Interviewer: The target is the fluoroacetyl-CoA-specific thioesterase-like domain-containing protein: MSLEIGTKATIDYKVLNKDLAANLQISKDDAFPEVFATARMVALMECSAAKMMLPLLKDGELSVGVEVNIKHLAPTLEGDTAISTATFVGMEGKLFKFEIEVVDSGGVIGNGTHTRAIVSNERLMNGAKKRVEK

The starting nanobody, numbered sequentially along its chain, is: QVQLQESGGGLVQPGGSLRLSCAASGSLSSLDAVGWYRQAPGKQRELVAAINTNGFTFYADSVKGRFTISRDNAKNTVYLQMNSLKPEDTAVYYCTAYNRDLDRDYWGQGTQVTVSS

Folding the sequences together gives this model.
Amino acid sequence: MSLEIGTKATIDYKVLNKDLAANLQISKDDAFPEVFATARMVALMECSAAKMMLPLLKDGELSVGVEVNIKHLAPTLEGDTAISTATFVGMEGKLFKFEIEVVDSGGVIGNGTHTRAIVSNERLMNGAKKRVEK
Amino acid sequence: QVQLQESGGGLVQPGGSLRLSCAASGSLSSLDAVGWYRQAPGKQRELVAAINTNGFTFYADSVKGRFTISRDNAKNTVYLQMNSLKPEDTAVYYCTAYNRDLDRDYWGQGTQVTVSS
Repeated sequence: MSLEIGTKATIDYKVLNKDLAANLQISKDDAFPEVFATARMVALMECSAAKMMLPLLKDGELSVGVEVNIKHLAPTLEGDTAISTATFVGMEGKLFKFEIEVVDSGGVIGNGTHTRAIVSNERLMNGAKKRVEK
Repeated sequence: QVQLQESGGGLVQPGGSLRLSCAASGSLSSLDAVGWYRQAPGKQRELVAAINTNGFTFYADSVKGRFTISRDNAKNTVYLQMNSLKPEDTAVYYCTAYNRDLDRDYWGQGTQVTVSS
């Protein structure tokens, strides 16, 4: 079966301490609030879309994100459940296009669009190495 | 060429179980994805479960934890074990297969599952 437009996948995710913006520091001076980090919400959104693509993968293949275009609309505290729902909306060439909405106990916390590709893991890893050897 | 034939549908009480089978003519190992759609009257078809050649599975949220998909390439057969059935599982269940290189879907004729007290 191919994916039909309108196919959905949902992930219920309990927000953990590791997911808080306060714990996503790149430099020692970064200071962020103790709420669900935008970067972690994006990871959840990607995973809900990738879930639909799993049965389409051949041996040695993975899906990877190509584009993320989202808004983070409300803060979520540690311990609440964020629910990400991805909807397949069609193909652009070989790219899979999704619309994704995330809610918590208080309603919508984010939404946007996401595009994913199927890649050979071996070819991807070899290409990454070759990029830096020049 | 692949032809798919479903069996195992029927009438069952809520909380009961059914096992759907899908016999394929041809080799299942040549297909990228095999799975089950269902369609209730007046509703859009819903992808219920799918499995690829590597054993990666997808389940719709409404059936997760209750349904199990499997494939037996030696018998050219795909199974859907359906446990803890609910009235909302009532639908025609279609076995489907996909060849991504050919961009071709294969569909069975469907088997009715009715969950009613």

Designer: All structures and binding changes here are computed predictions, not lab measurements.

Interviewer: Which direction does binding move with Y98K, in CDR3?

Designer: Upward, in the prediction, so this becomes the baseline. The tyrosine lies against target M1, S2 and L56. Lysine keeps the M1 contact and hydrogen-bonds to S2, which may suit this partly polar spot better. The backbone hydrogen bond to M1 also passes from binder A97 to A33, and binder D61 loses its salt bridge to target K51.

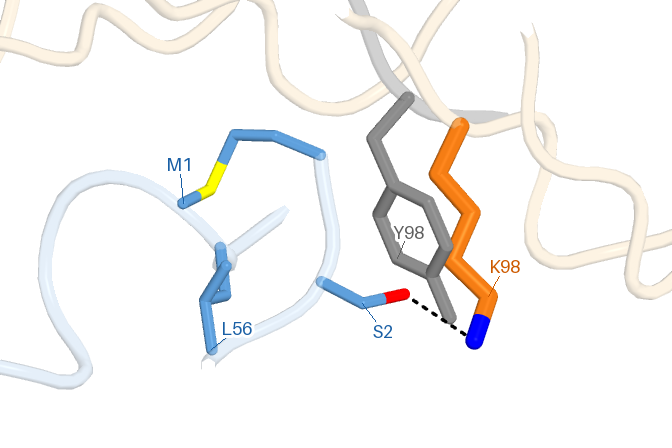
Y98K beside target M1, S2 and L56, with the old side chain gray, the new one orange and target residues blue. Throughout, dashed lines are the polar contacts of just the one model drawn; only those that persist from model to model count as bonds in the text.

Interviewer: Can the I51Y variant, changed in CDR2, out-bind the baseline?

Designer: No, it is predicted to fall far short. The isoleucine only grazes target P55, and with tyrosine there is no reliable model of the complex. So slight a contact doesn't explain the loss.

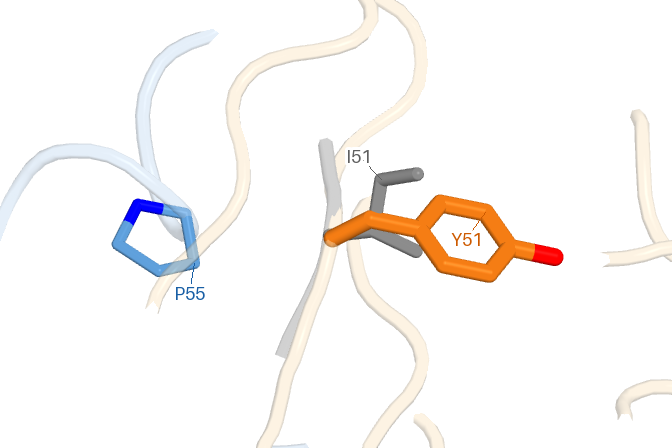
I51Y near target P55.

Interviewer: Does D32N with G35S, both in CDR1, disrupt association with the target?

Designer: Yes, predicted association is badly disrupted, with no dependable placement of the binder. Binder D32 forms a salt bridge with target K58, which neutral asparagine cannot do. G35 sits at the edge of target M1, where serine might be crowded. Either change could be responsible.

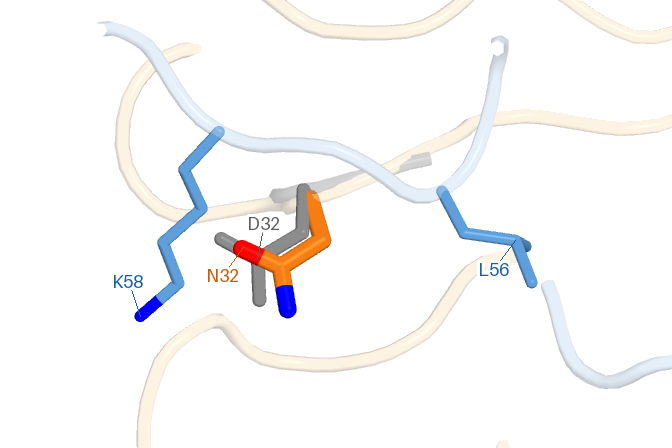
D32N, overlaid on the baseline pose, with target L56 and K58.

Interviewer: True or false: A97L with D105E, both in CDR3, makes a weaker binder.

Designer: True, it is modelled as far weaker, and its position becomes uncertain. Binder A97 brushes target M1, and D105 hydrogen-bonds to target S2. Both replacements are larger and may fit poorly around the target's N-terminus, but I can't separate their effects.

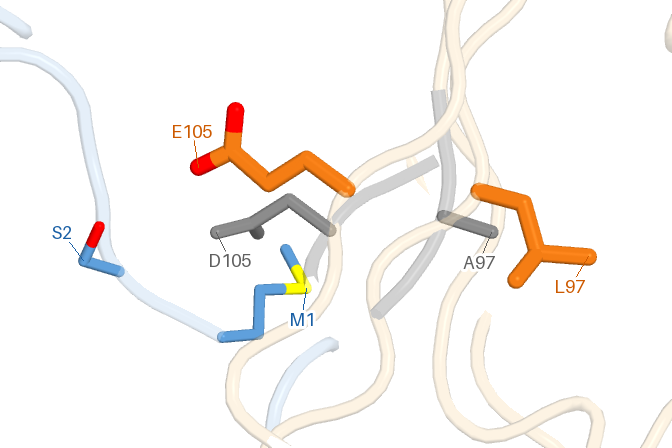
A97L and D105E with target M1 and S2.

Interviewer: Should I expect I51L to boost binding?

Designer: No, expect a steep decline. Leucine skims target P55 just as isoleucine does, and binder A97 even regains its backbone hydrogen bond to M1, so the contacts don't account for it. The different branching might alter how CDR2 is supported.

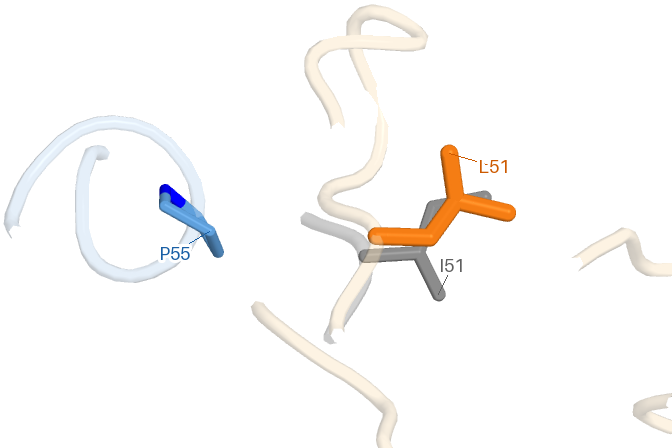
I51L near target P55.

Interviewer: Give me a call on T96V, in CDR3: keep, cut, or indifferent?

Designer: Cut; predicted binding worsens sharply, and no convincing complex emerges. The threonine rests against target M1. Valine has almost the same shape but a methyl in place of the hydroxyl, which suggests that the hydroxyl matters, perhaps within the binder itself.

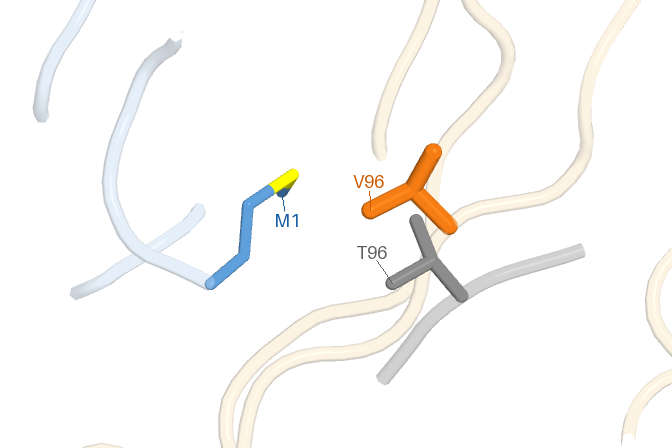
T96V beside target M1.

Interviewer: Which direction does binding move with F58Y, in CDR2?

Designer: Nowhere; the prediction stays about flat, and the baseline keeps phenylalanine. That ring lies against target A9, K51, M52 and P55. Tyrosine retains M52 and P55 and hydrogen-bonds to the backbone of target K8, but loses the other two contacts. It looks like an even trade.

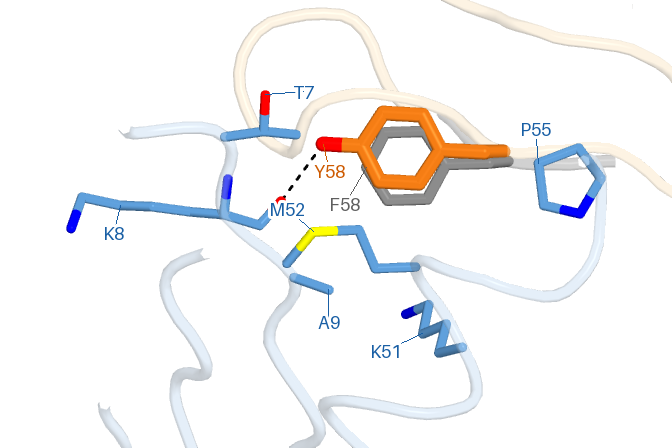
F58Y among target T7, K8, A9, K51, M52 and P55.

Interviewer: Can the F56G variant, also in CDR2, out-bind the baseline?

Designer: Yes, it is predicted to, and it becomes the baseline, carrying Y98K along. The phenylalanine leans on target L54, while glycine hardly reaches L54 or P55. However, binder N54 gains a hydrogen bond to target D59. Losing the ring, or gaining backbone freedom, may let the loop settle better.

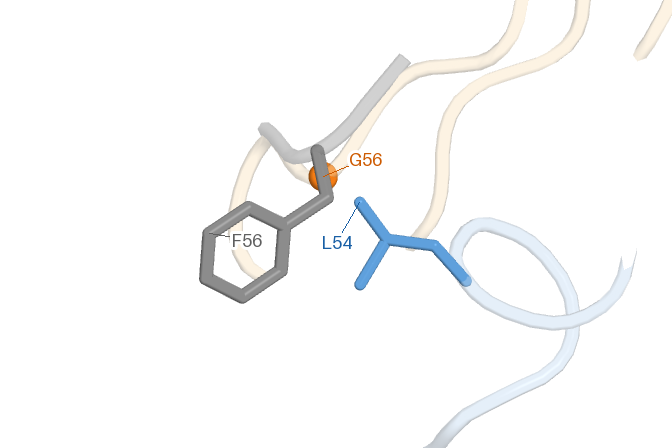
F56G beside target L54.

Interviewer: Does A50Y, in CDR2, disrupt association?

Designer: Yes, severely in the prediction, which finds no trustworthy binding arrangement. The alanine's methyl nestles against target M1 and P55. That space probably has no room for an aromatic ring.

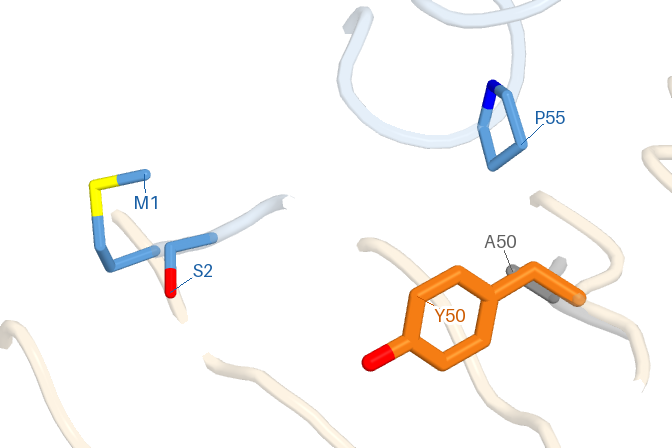
A50Y with target M1, S2 and P55.

Interviewer: True or false: D105S makes a weaker binder.

Designer: True, it is predicted to be much weaker, although serine preserves the hydrogen bond to target S2. Binder K98 loses its own bond to S2, N54 its bond to target D59, and D61 its bond to target T10. New contacts, including a salt bridge from D61 to target K51, don't compensate. Aspartate may help position the surrounding interface.

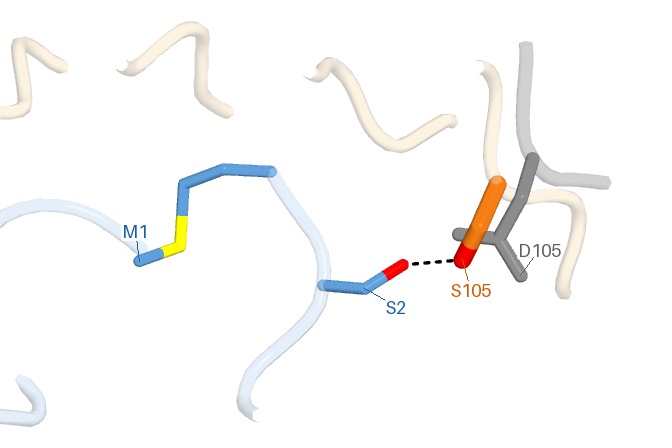
D105S beside target M1 and S2.

Interviewer: Should I expect D101S, in CDR3, to boost binding?

Designer: No, expect a decline. The aspartate forms a salt bridge with target K58, whereas the short, neutral serine scarcely reaches it. Losing that charge pairing is the likely cost.

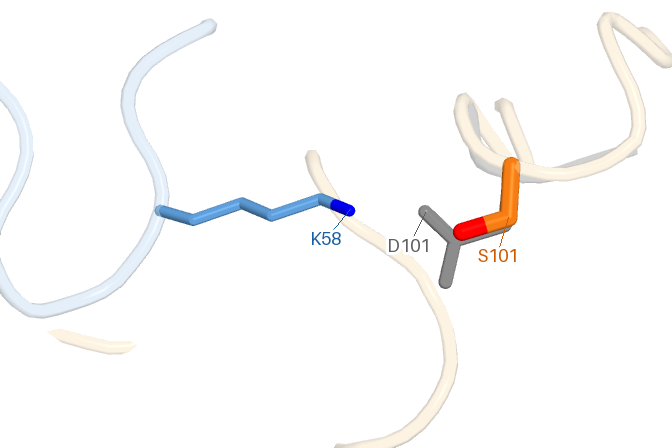
D101S beside target K58.

Interviewer: Give me a call on I51T with N52K, in CDR2: keep, cut, or indifferent?

Designer: Cut; modelled binding is far worse, with no credible pose. Binder I51 is marginal to the interface, but N52 sits against target P55 and hydrogen-bonds to the backbone of target L54 and L57. Lysine is unlikely to reproduce those bonds, though the threonine could also contribute.

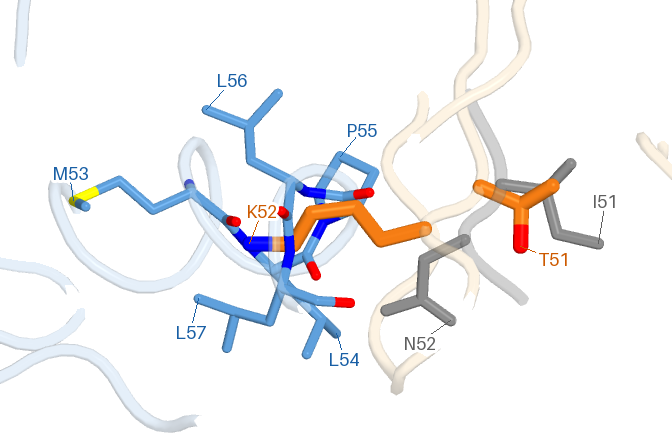
I51T and N52K, overlaid on the baseline pose, with target M53, L54, P55, L56 and L57.

Interviewer: Which direction does binding move with K98S?

Designer: Downward, as modelled. Serine still touches target M1 and hydrogen-bonds to its backbone, but the bond to S2 disappears. So do binder A33's backbone bond to M1 and D32's salt bridge to target K58. Lysine's long, flexible, charged side chain seems to serve this spot better than either serine or tyrosine.

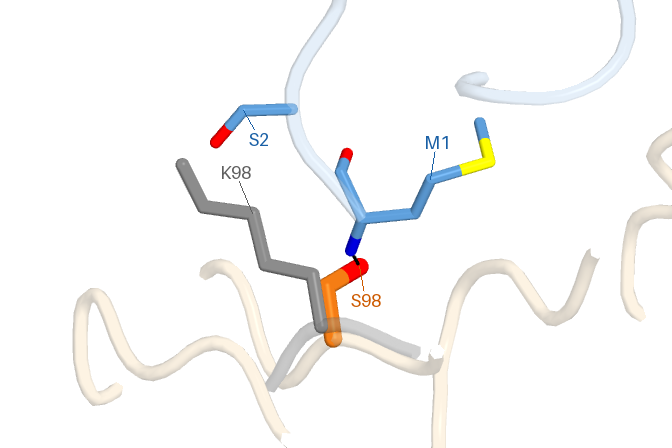
K98S beside target M1 and S2.

Interviewer: Can the N52S variant out-bind the baseline?

Designer: No, its predicted binding falls well short, a large loss. Serine stays against target P55 but makes neither hydrogen bond to the backbone of L54 and L57, and binder N54 lets go of its bond to target D59. Asparagine's amide seems to have the reach and geometry to fasten this loop.

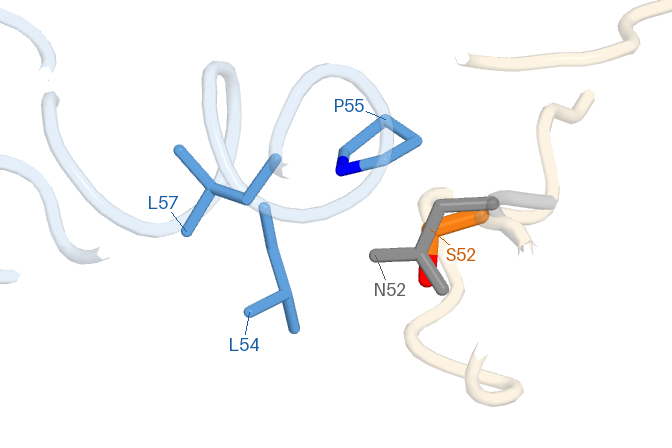
N52S with target L54, P55 and L57.

Interviewer: Does D32G with D101R disrupt association?

Designer: Yes, predicted association is heavily disrupted, and the binder can't be placed reliably. Both aspartates form salt bridges with target K58. The changes remove both and put a positive charge near that lysine, a plausible cause, though neither change is isolated here.

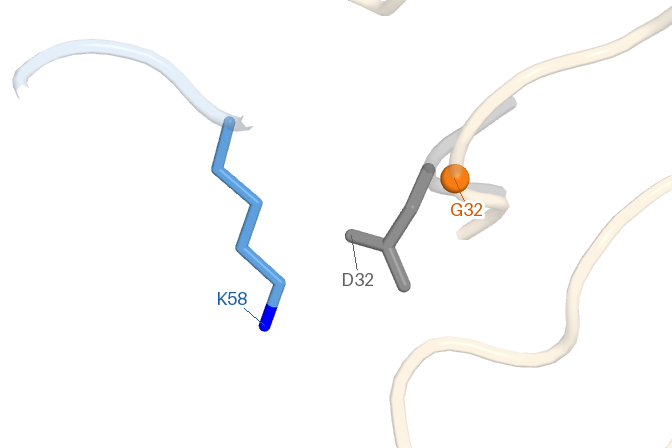
D32G, overlaid on the baseline pose, with target K58.

Interviewer: True or false: T53M in CDR2 with D101L makes a weaker binder.

Designer: True, it is computed to be far weaker, with no well-defined complex. Binder T53 has no consistent target contact, while leucine at 101 cannot form the salt bridge to target K58. That fits the decline with D101S, but the methionine may add to the damage.

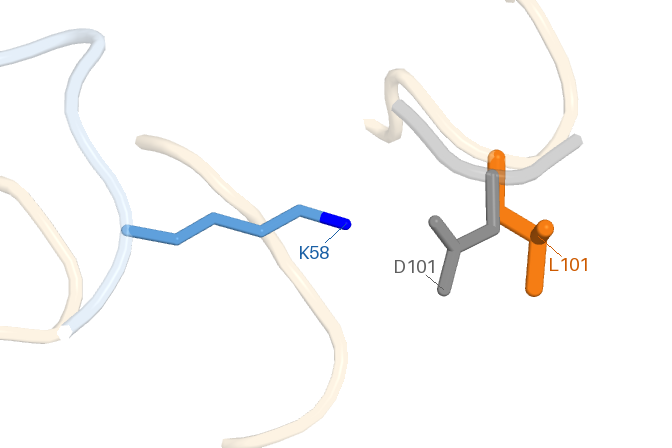
D101L, overlaid on the baseline pose, with target K58.

Interviewer: Should I expect I51R with N54I, in CDR2, to boost binding?

Designer: Yes, a boost is predicted, and both changes enter the baseline. Arginine only grazes target P55, as before. Isoleucine at 54 stays against target D59 without asparagine's hydrogen bond, and binder D32 loses its salt bridge to target K58. The contacts don't explain the gain, and neither change can be credited alone.

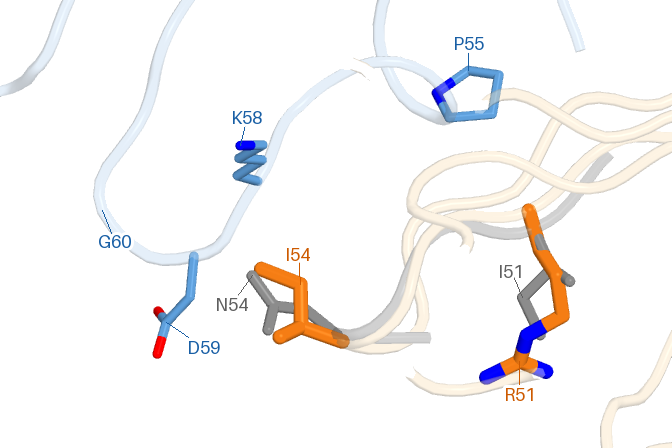
I51R and N54I with target P55, K58, D59 and G60.

Interviewer: Which design comes out best overall?

Designer: The one combining Y98K, F56G, I51R and N54I. It is predicted to bind far better than the start, with a confidently modelled interface: QVQLQESGGGLVQPGGSLRLSCAASGSLSSLDAVGWYRQAPGKQRELVAARNTIGGTFYADSVKGRFTISRDNAKNTVYLQMNSLKPEDTAVYYCTAKNRDLDRDYWGQGTQVTVSS

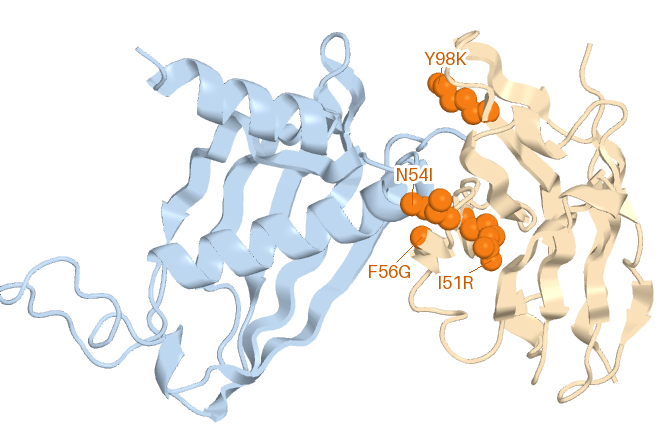
The whole final complex, with the target pale blue, the binder pale orange and side chains that differ from the start as orange spheres.

Interviewer: What does this target want from a binder?

Designer: The predictions favor a close fit around its N-terminal M1 and S2, with small alanine at binder position 50, threonine at 96, lysine at 98 and aspartate at 105. Nearby, framework Y37 and R45 engage target E4.

Along target K51 to L57, they favor asparagine at binder 52 for backbone hydrogen bonds and glycine over phenylalanine at 56. At binder 58, either phenylalanine or tyrosine covers target M52 and P55. Target K58 favors an acidic partner at binder 101, while binder R100 pairs with target E61. Arginine at 51 and isoleucine at 54 are supported only together.

They argue against bulk at binder 50, shortening 52, 98 or 105 to serine, and removing the charge at 101. Even mild-looking changes such as I51L and T96V carry large predicted costs, and an extra hydrogen bond, as with F58Y, need not improve predicted binding.